# Substitutions in a nanobody designed against a DUF669 protein

The target was a DUF669 domain-containing protein from an Armatimonadota bacterium.

Target sequence: MAMILTIQSTEPLPTGEYRVKLVELTTVDGKYGEQLRWKLEVAQGEYAGRTLTAFCSPSGNPASKCVRWVSALIGRPLQAGEQVDLATLVGKEARAVVIVKATPEGREVNSVQELLPLRPRPAREDATLLDD

Starting nanobody, numbered sequentially along the chain: QVQLQESGGGLVQAGGSLRLSCAASEHIPGINYMGWFRQAPGKEREFVAAIDGDGVNTYYADSVKGRFTISRDNAKRTQYLQMSSLKPEDTAVYYCAAELAYDGGDYESDYDYWGQGTQVTVSS

The two are predicted to dock like this:
């Protein structure tokens, strides 16, 4: 039985859309107050298993990144007054819009631009609910 | 490379108002914060205000709360600092800045892009 060591790639993910799973959501102290740290894992395809980290403020404002990302993982808009136990989001999936960008030092890194709900399987002409 | 350019500085009497603008030379995807800082002669640069990349949450230094308002124009690559009830102590060079959000970034990282500054002078 051969022992095989596979050397992992450290290159950023190519710019594109990825199906991801939320594997961890924790609170951390940020420079302007509390932040949520999102750990996402690519769920399928060539880059399955790769992880990405992102942050947002824990804001209930409907326009906030936090609410948009919760909504994407749940797969529906949230209602005013609705309460969400964030722990229940672990294991849920979404479409991540991922880009490559350069740091000021010139190093290429990924950035998660947005989370979008999973697409329903296409039905013929009922695409009026398609949101990008 | 992205360049930030401030405008709107000048001379104003105490109690007056100014609106600073900060324009980016191109779209900056993945902004964590846009911010304003200031530096008076002989002092260290200090935080003034910040706004989340999505334009929802704002943060202010105690010395400017209630007098200054940071905002973004959703349709443009521009942020603003509306300054009211200006005091001589607000005299400084004001800088805008942008902090990128990226994989492996730290929630405590420094701002990545900085403007060249615009002078605000408040006379008594």
């Amino acid at each position: 039985m051969a022992m095989i060591l596979t050397i992992q790639s450290t290159e950023p993910l190519p710019t594109g859309e990825y199906r991801v799973k939320l594997v961890e959501l924790t609170t951390v102290d940020g420079k302007y107050g509390e932040q949520l740290r999102w750990k996402l894992e690519v769920a399928q395809g060539e880059y399955a298993g790769r992880t990405l980290t992102a942050f947002c403020s824990p804001s209930g404002n409907p326009a906030s990144k936090c609410v948009r990302w919760v909504s994407a993982l749940i797969g529906r808009p949230l209602q005013a007054g609705e309460q969400v136990d964030l722990a229940t989001l672990v294991g849920k999936e979404a479409r991540a819009v991922v880009i490559v960008k350069a740091t000021p030092e010139g190093r290429e890194v990924n950035s998660v631009q947005e989370l979008l709900p999973l697409r329903p399987r296409p039905a013929r002409e009922d695409a009026t609910l398609l949101d990008d | 490379q992205v360049q930030l350019q401030e405008s709107g500085g000048g001379l104003v009497q105490a109690g007056g108002s100014l609106r600073l603008s900060c324009a980016a030379s191109e779209h900056i995807p993945g902004i964590n914060y846009m911010g304003w800082f200031r530096q008076a002669p002989g002092k260290e640069r200090e935080f003034v205000a910040a706004i989340d990349g999505d334009g929802v949450n704002t943060y202010y230094a105690d010395s400017v709360k209630g007098r200054f308002t940071i905002s973004r124009d959703n349709a443009k690559r521009t942020q603003y600092l509306q300054m009211s009830s200006l005091k001589p102590e607000d005299t400084a060079v004001y800088y805008c800045a942008a902090e990128l959000a990226y994989d492996g970034g730290d929630y405590e990282s420094d701002y990545d892009y900085w403007g060249q500054g615009t002078q605000v002078t408040v006379s008594s």

Nothing was measured in the lab; every structure and outcome here is a computational prediction.

Round 1 tried Ser109Leu in CDR3, and the variant was expected to be a weaker binder, leaving the starting design as the template. Both residues hydrogen-bonded to the target's Lys31 through their backbone, so the contacts did not explain the drop.

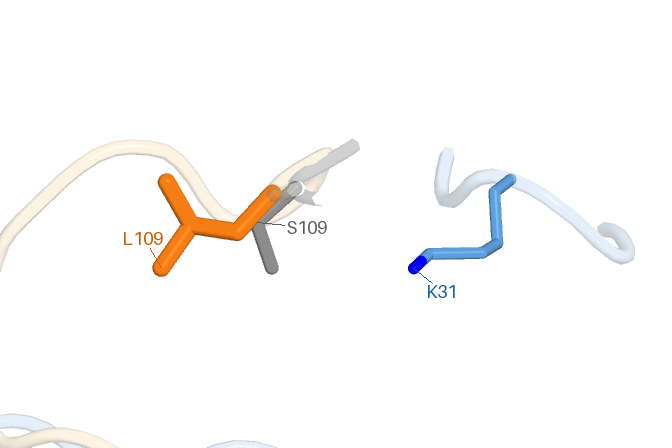
Ser109Leu beside target Lys31, with the old side chain gray, the new one orange and the target blue. The close-ups each come from a single predicted structure, whose polar contacts are dashed; a bond that most other predictions lack is treated as absent in the text.

Round 2 paired CDR1 and CDR3 substitutions in Asn32His/Tyr107Phe. Expected to be a stronger binder, this became the template. Where Asn32 had made no lasting contact, histidine hydrogen-bonded to target Gln35 and lay against target Phe55. Phe107 stayed on the target's Val28, Gly30 and Phe55, trading Asp29 for Gln35. Fuller packing around Phe55 may have helped, but neither substitution was tested alone.

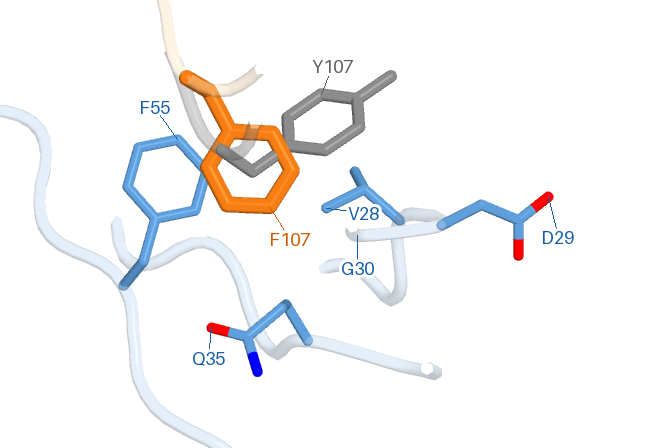
Tyr107Phe among target Val28, Asp29, Gly30, Gln35 and Phe55.

Round 3, Tyr102Asp/Phe107Trp in CDR3, left predicted binding about the same and was not kept. Asp102 held on to target Val109 but lost Thr103, and the tryptophan only grazed target Phe55. New contacts elsewhere, including a salt bridge from binder Asp106 to target Arg37, may have compensated.

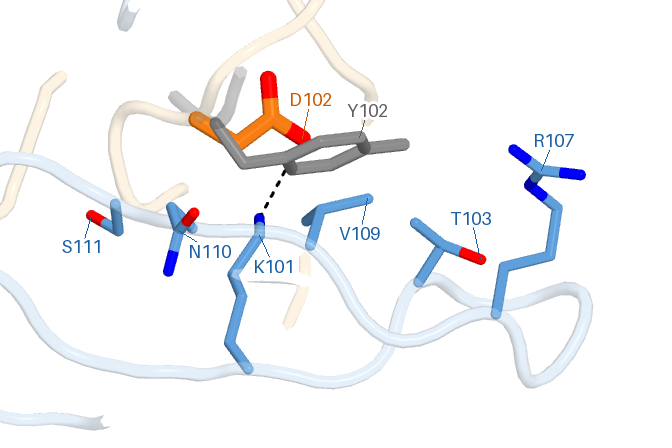
Tyr102Asp near target Thr103, Arg107 and Val109.

In round 4, Tyr33Gln/Tyr102Gln, spanning CDR1 and CDR3, was expected to give a much weaker binder. The nanobody could no longer be placed reliably. Tyr33 had rested against the target's Lys31 and Tyr32 and hydrogen-bonded to its Gln35. Since position 102 had just tolerated losing its ring, Tyr33 seemed the costlier loss.

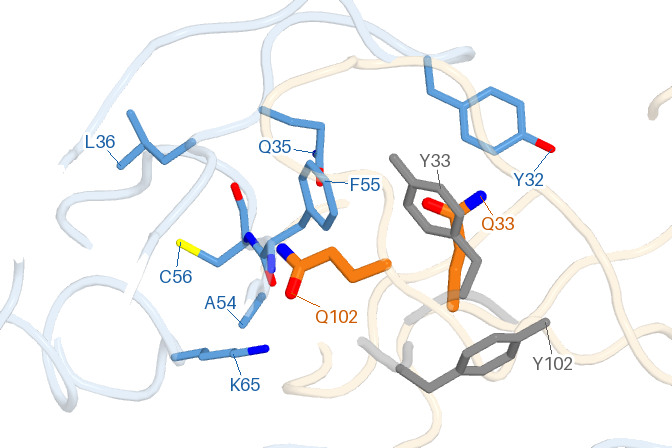
Tyr33Gln/Tyr102Gln overlaid on the template's pose, with target Tyr32, Gln35 and Phe55.

Round 5 brought His32Asp/Asn57Val to CDR1 and CDR2, and a far weaker binder was predicted. Asp32 gave up histidine's contacts with target Gln35 and Phe55, while Val57 settled against target Ser57. Binder Pro29 also left target Ile99. A short, charged side chain may be a poor partner for an aromatic ring, though the valine could have contributed.

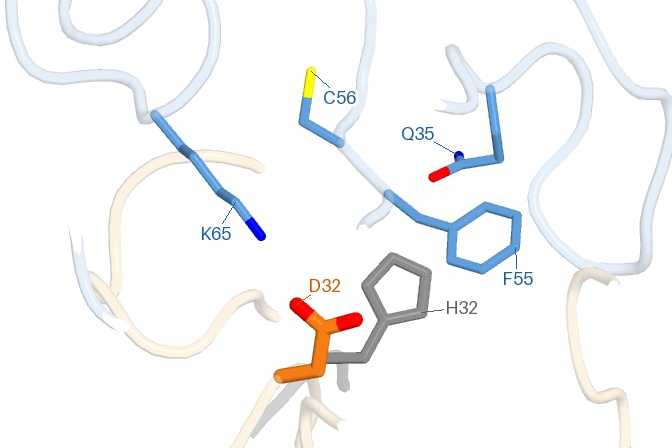
His32Asp with target Gln35, Phe55, Cys56 and Lys65.

Round 6 combined Asn57Ser/Ser109Gly in CDR2 and CDR3. The result was expected to be a stronger binder and became the template. The contacts offered no clear reason: binder position 57 still only brushed target Ser57 and Ser59, and Gly109 kept the backbone hydrogen bond to target Lys31.

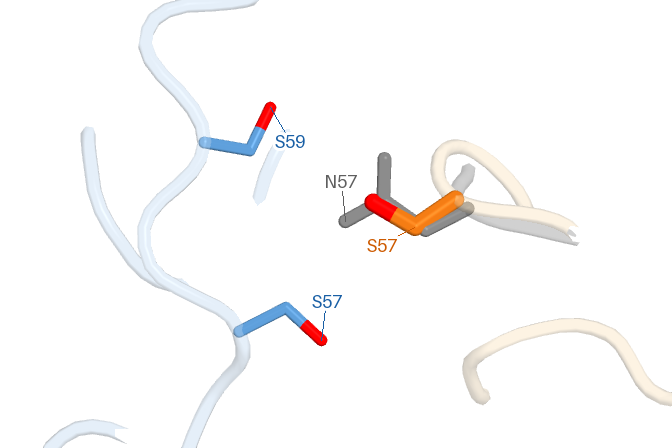
Asn57Ser opposite target Ser57 and Ser59.

With Tyr59Arg in CDR2, round 7 produced what was expected to be a much weaker binder. Tyrosine had leaned on target Tyr32 and hydrogen-bonded to target Ser57. Arginine instead reached the target's Tyr32 backbone and Gly33, and the salt bridge from binder Glu99 to target Lys31 disappeared. A flexible cation apparently could not replace a ring that supplied both packing and a well-placed hydroxyl.

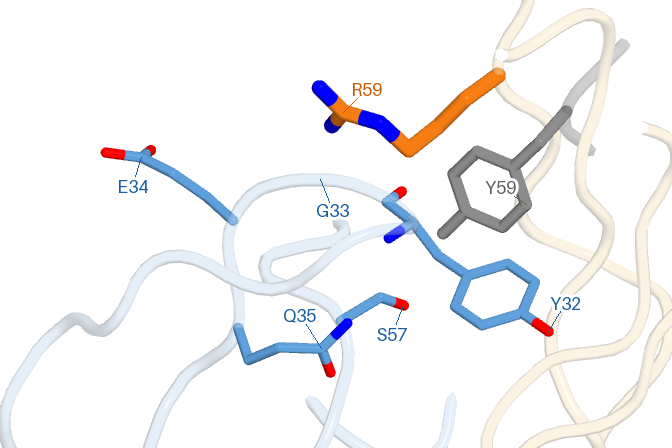
Tyr59Arg near target Tyr32, Gly33 and Ser57.

Round 8 tested Gly30Lys/Tyr111Pro in CDR1 and CDR3, and predicted binding was far weaker. No dependable pose emerged. Binder Gly30 had hydrogen-bonded through its backbone to target Gln113, and binder Tyr111 had hydrogen-bonded to target Tyr32. Removing glycine or adding proline restricts a backbone, so either could have distorted its loop.

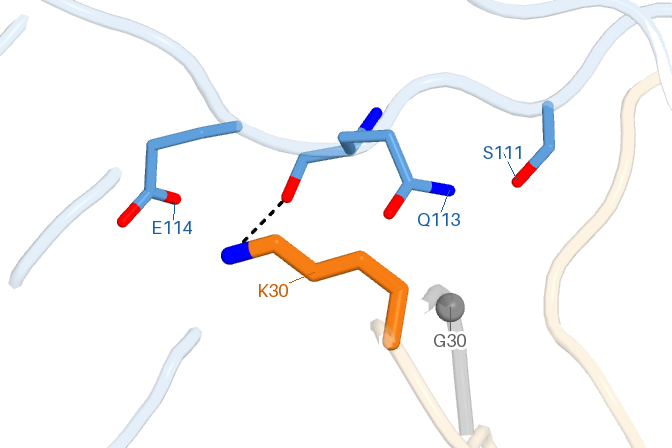
Gly30Lys beside target Ser111, Gln113 and Glu114.

Round 9's CDR3 pair, Asp103Gln/Phe107Gln, was expected to bind about as well as the template, which stayed. Gln103 lost the hydrogen bonds to target Thr53 and found the backbone of target Thr51, while preserving its packing on target Leu52 and backbone pairing with target Asn110. That pairing needs no particular side chain, which may explain the tolerance. Gln107 merely skimmed target Phe55.

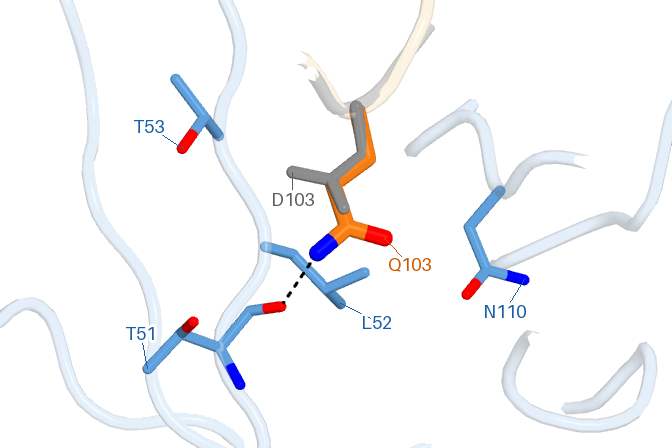
Asp103Gln along target Thr51, Leu52, Thr53 and Asn110.

Round 10 introduced Ser57Glu/Tyr102Arg in CDR2 and CDR3, with no real change in expected binding, and was not adopted. Glu57 reached target Ser57 and Ser59, hydrogen-bonding to the latter. Arg102 still touched target Val109 but brought its positive charge close to target Arg107. A gain and a penalty may have cancelled.

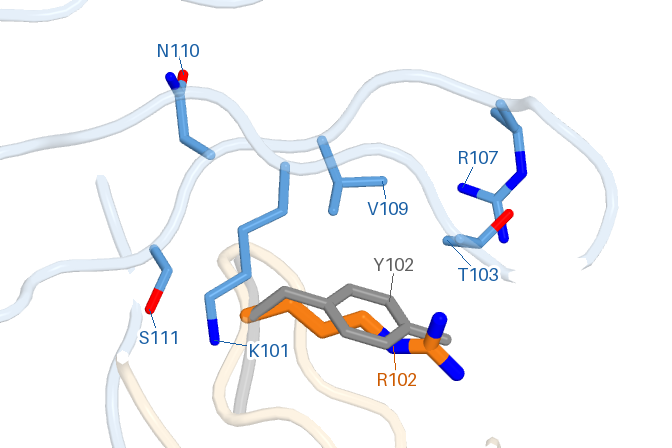
Tyr102Arg near target Thr103, Arg107 and Val109.

Round 11 made the CDR3 substitution Ala101Asp, which was expected to yield a stronger binder and became the template. Alanine had offered only a backbone hydrogen bond to target Ser111. Aspartate kept it, added a backbone bond to target Lys101 and formed a salt bridge with Lys65 on a target helix. That charge pairing probably drove the gain, even though binder His32 slipped off target Phe55.

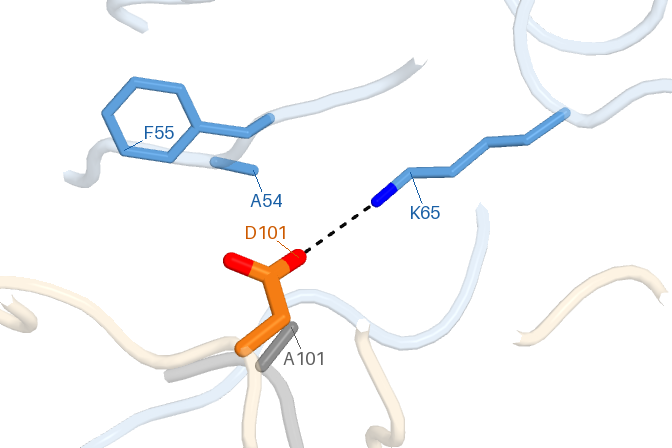
Ala101Asp with target Ala54, Phe55 and Lys65.

Gly109Arg, in round 12, was expected to make the binder neither stronger nor weaker and was set aside. The CDR3 backbone still hydrogen-bonded to target Lys31, and the long side chain found no partner of its own.

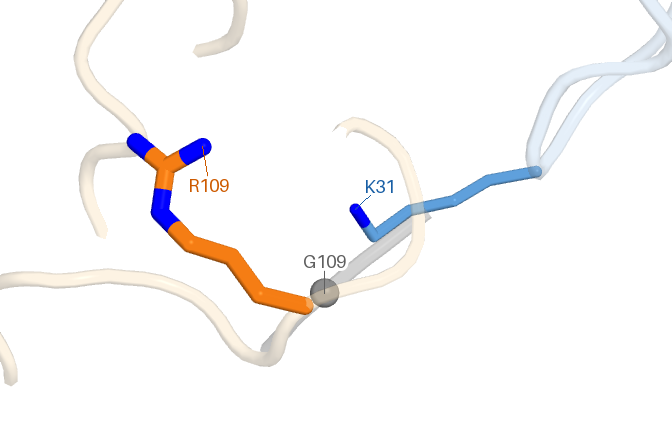
Gly109Arg beside target Lys31.

Round 13 applied Asp54His/Asp103Glu to CDR2 and CDR3, and the expectation was a much weaker binder. His54 gained a hydrogen bond to target Arg68 but lost aspartate's contact with target Ser64 and its bond to the target's Lys65 backbone. Glu103 kept most contacts, losing the bond to the side chain of target Thr53. Gln103 had lost that bond too without evident cost, which pointed toward position 54.

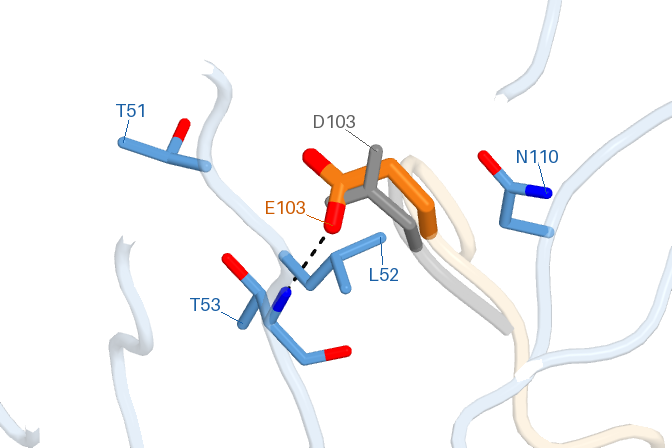
Asp103Glu along target Leu52, Thr53 and Asn110.

In round 14, Ala50Glu/Phe107Glu in CDR2 and CDR3 was predicted to weaken binding sharply. The variant had no trustworthy placement. Ala50 had sat against target Tyr32, where a larger, charged group may not fit, and Phe107 had touched target Asp29, which could repel glutamate. The two effects could not be separated.

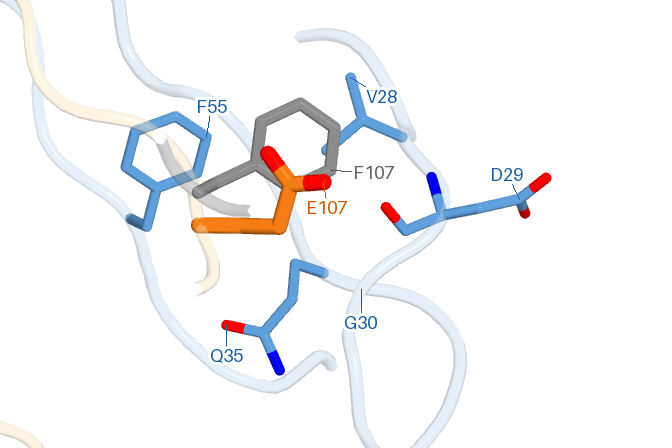
Phe107Glu among target Val28, Asp29, Gly30 and Phe55.

Round 15 restored a starting CDR3 residue with Gly109Ser. Expected binding was essentially unchanged, and the template kept glycine. The backbone bond to target Lys31 persisted. This suggested that round 6 owed more to Asn57Ser, although the template had since changed.

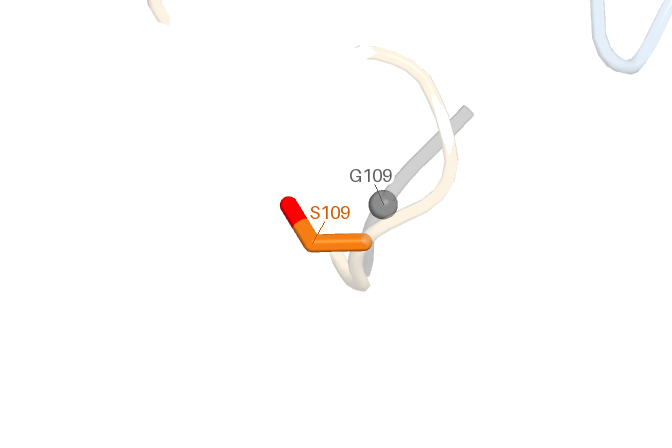
Gly109Ser in the binder's CDR3.

Round 16 changed CDR3 with Glu99Tyr/Asp101Leu, and this variant was expected to be a far weaker binder. The salt bridges to target Lys31 and Lys65 both vanished. Tyr99 found no stable partner, and leucine's new packing against target Phe55 seemed a poor exchange for the lost charge pairs.

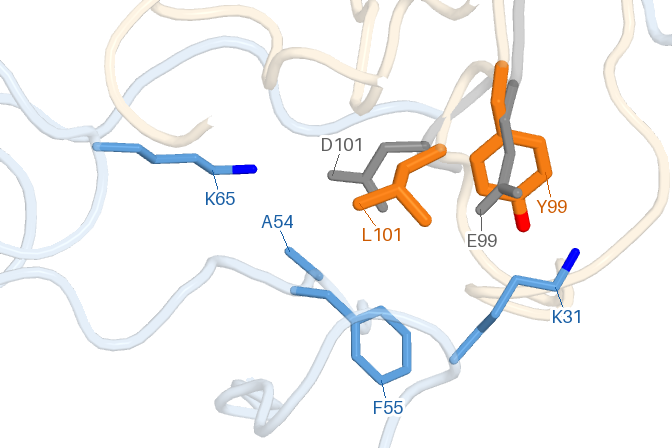
Glu99Tyr/Asp101Leu with target Lys31, Phe55 and Lys65.

For round 17's Tyr33Gly/Tyr111Phe, in CDR1 and CDR3, a much weaker binder was predicted. Glycine surrendered tyrosine's hold on the target's Lys31, Tyr32 and Gln35. Phe111 still lay against target Tyr32 but lacked the hydroxyl to hydrogen-bond with it. As in round 4, losing Tyr33 was a likely cause, though not an isolated one.

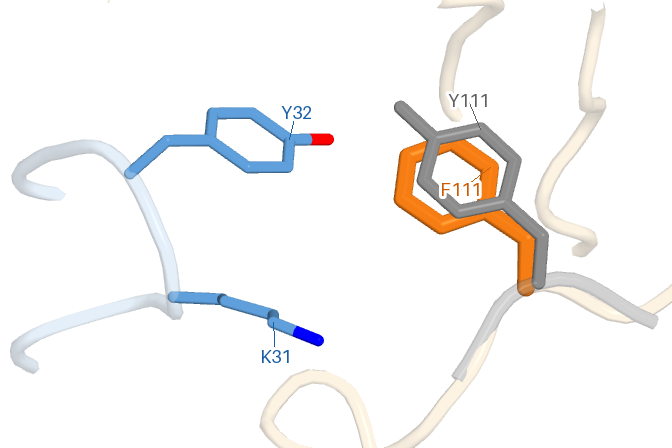
Tyr111Phe beside target Lys31 and Tyr32.

Round 18 tried Tyr59Gln/Tyr111Asp in CDR2 and CDR3, giving a design expected to be a far weaker binder. Both rings had packed against target Tyr32, which Gln59 scarcely reached. Asp111 formed a salt bridge with target Arg107 but sat near the like-charged target Glu105, and binder Glu99 lost its bridge to target Lys31. Stripping aromatic neighbors from Tyr32 again appeared costly.

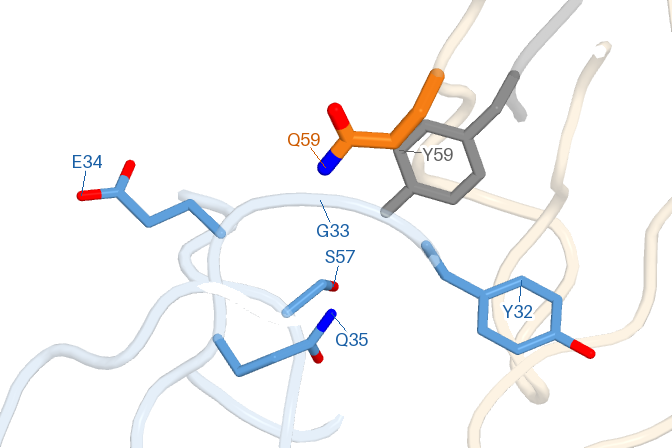
Tyr59Gln near target Tyr32, Gly33, Glu34 and Ser57.

The best design was the round 11 template, carrying Asn32His/Asn57Ser/Ala101Asp/Tyr107Phe/Ser109Gly. Its interface was modelled with confidence, and it was expected to be a much stronger binder than the starting nanobody.

Final sequence: QVQLQESGGGLVQAGGSLRLSCAASEHIPGIHYMGWFRQAPGKEREFVAAIDGDGVSTYYADSVKGRFTISRDNAKRTQYLQMSSLKPEDTAVYYCAAELDYDGGDFEGDYDYWGQGTQVTVSS

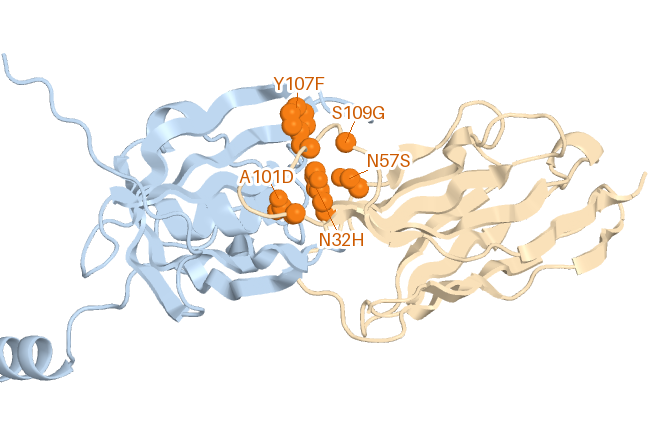
The final complex, with the target pale blue, the binder pale orange and side chains that differ from the start as orange spheres.

The predictions favored a binder that surrounded the target's loop residue Tyr32 with aromatic side chains, namely Tyr33, Tyr59, Tyr111 and framework Phe47, alongside a small Ala50. They also favored acidic residues facing the target's lysines: Glu99 for Lys31, Asp101 for Lys65, and Asp54 for the Lys65 backbone. The binder's His32, bonded to target Gln35, and Phe107, against target Phe55, were favored as a pair, and serine seemed preferable to asparagine at binder position 57.

Binder positions 102, 103, 107 and 109 each accepted some very different side chains, though leucine at 109 lowered predicted binding. The changes to avoid, judged mostly from paired substitutions, were removing the tyrosines around target Tyr32, replacing the lysine-facing acids, putting an acid at binder position 32 or 50, and restricting the binder's backbone at position 30 or 111.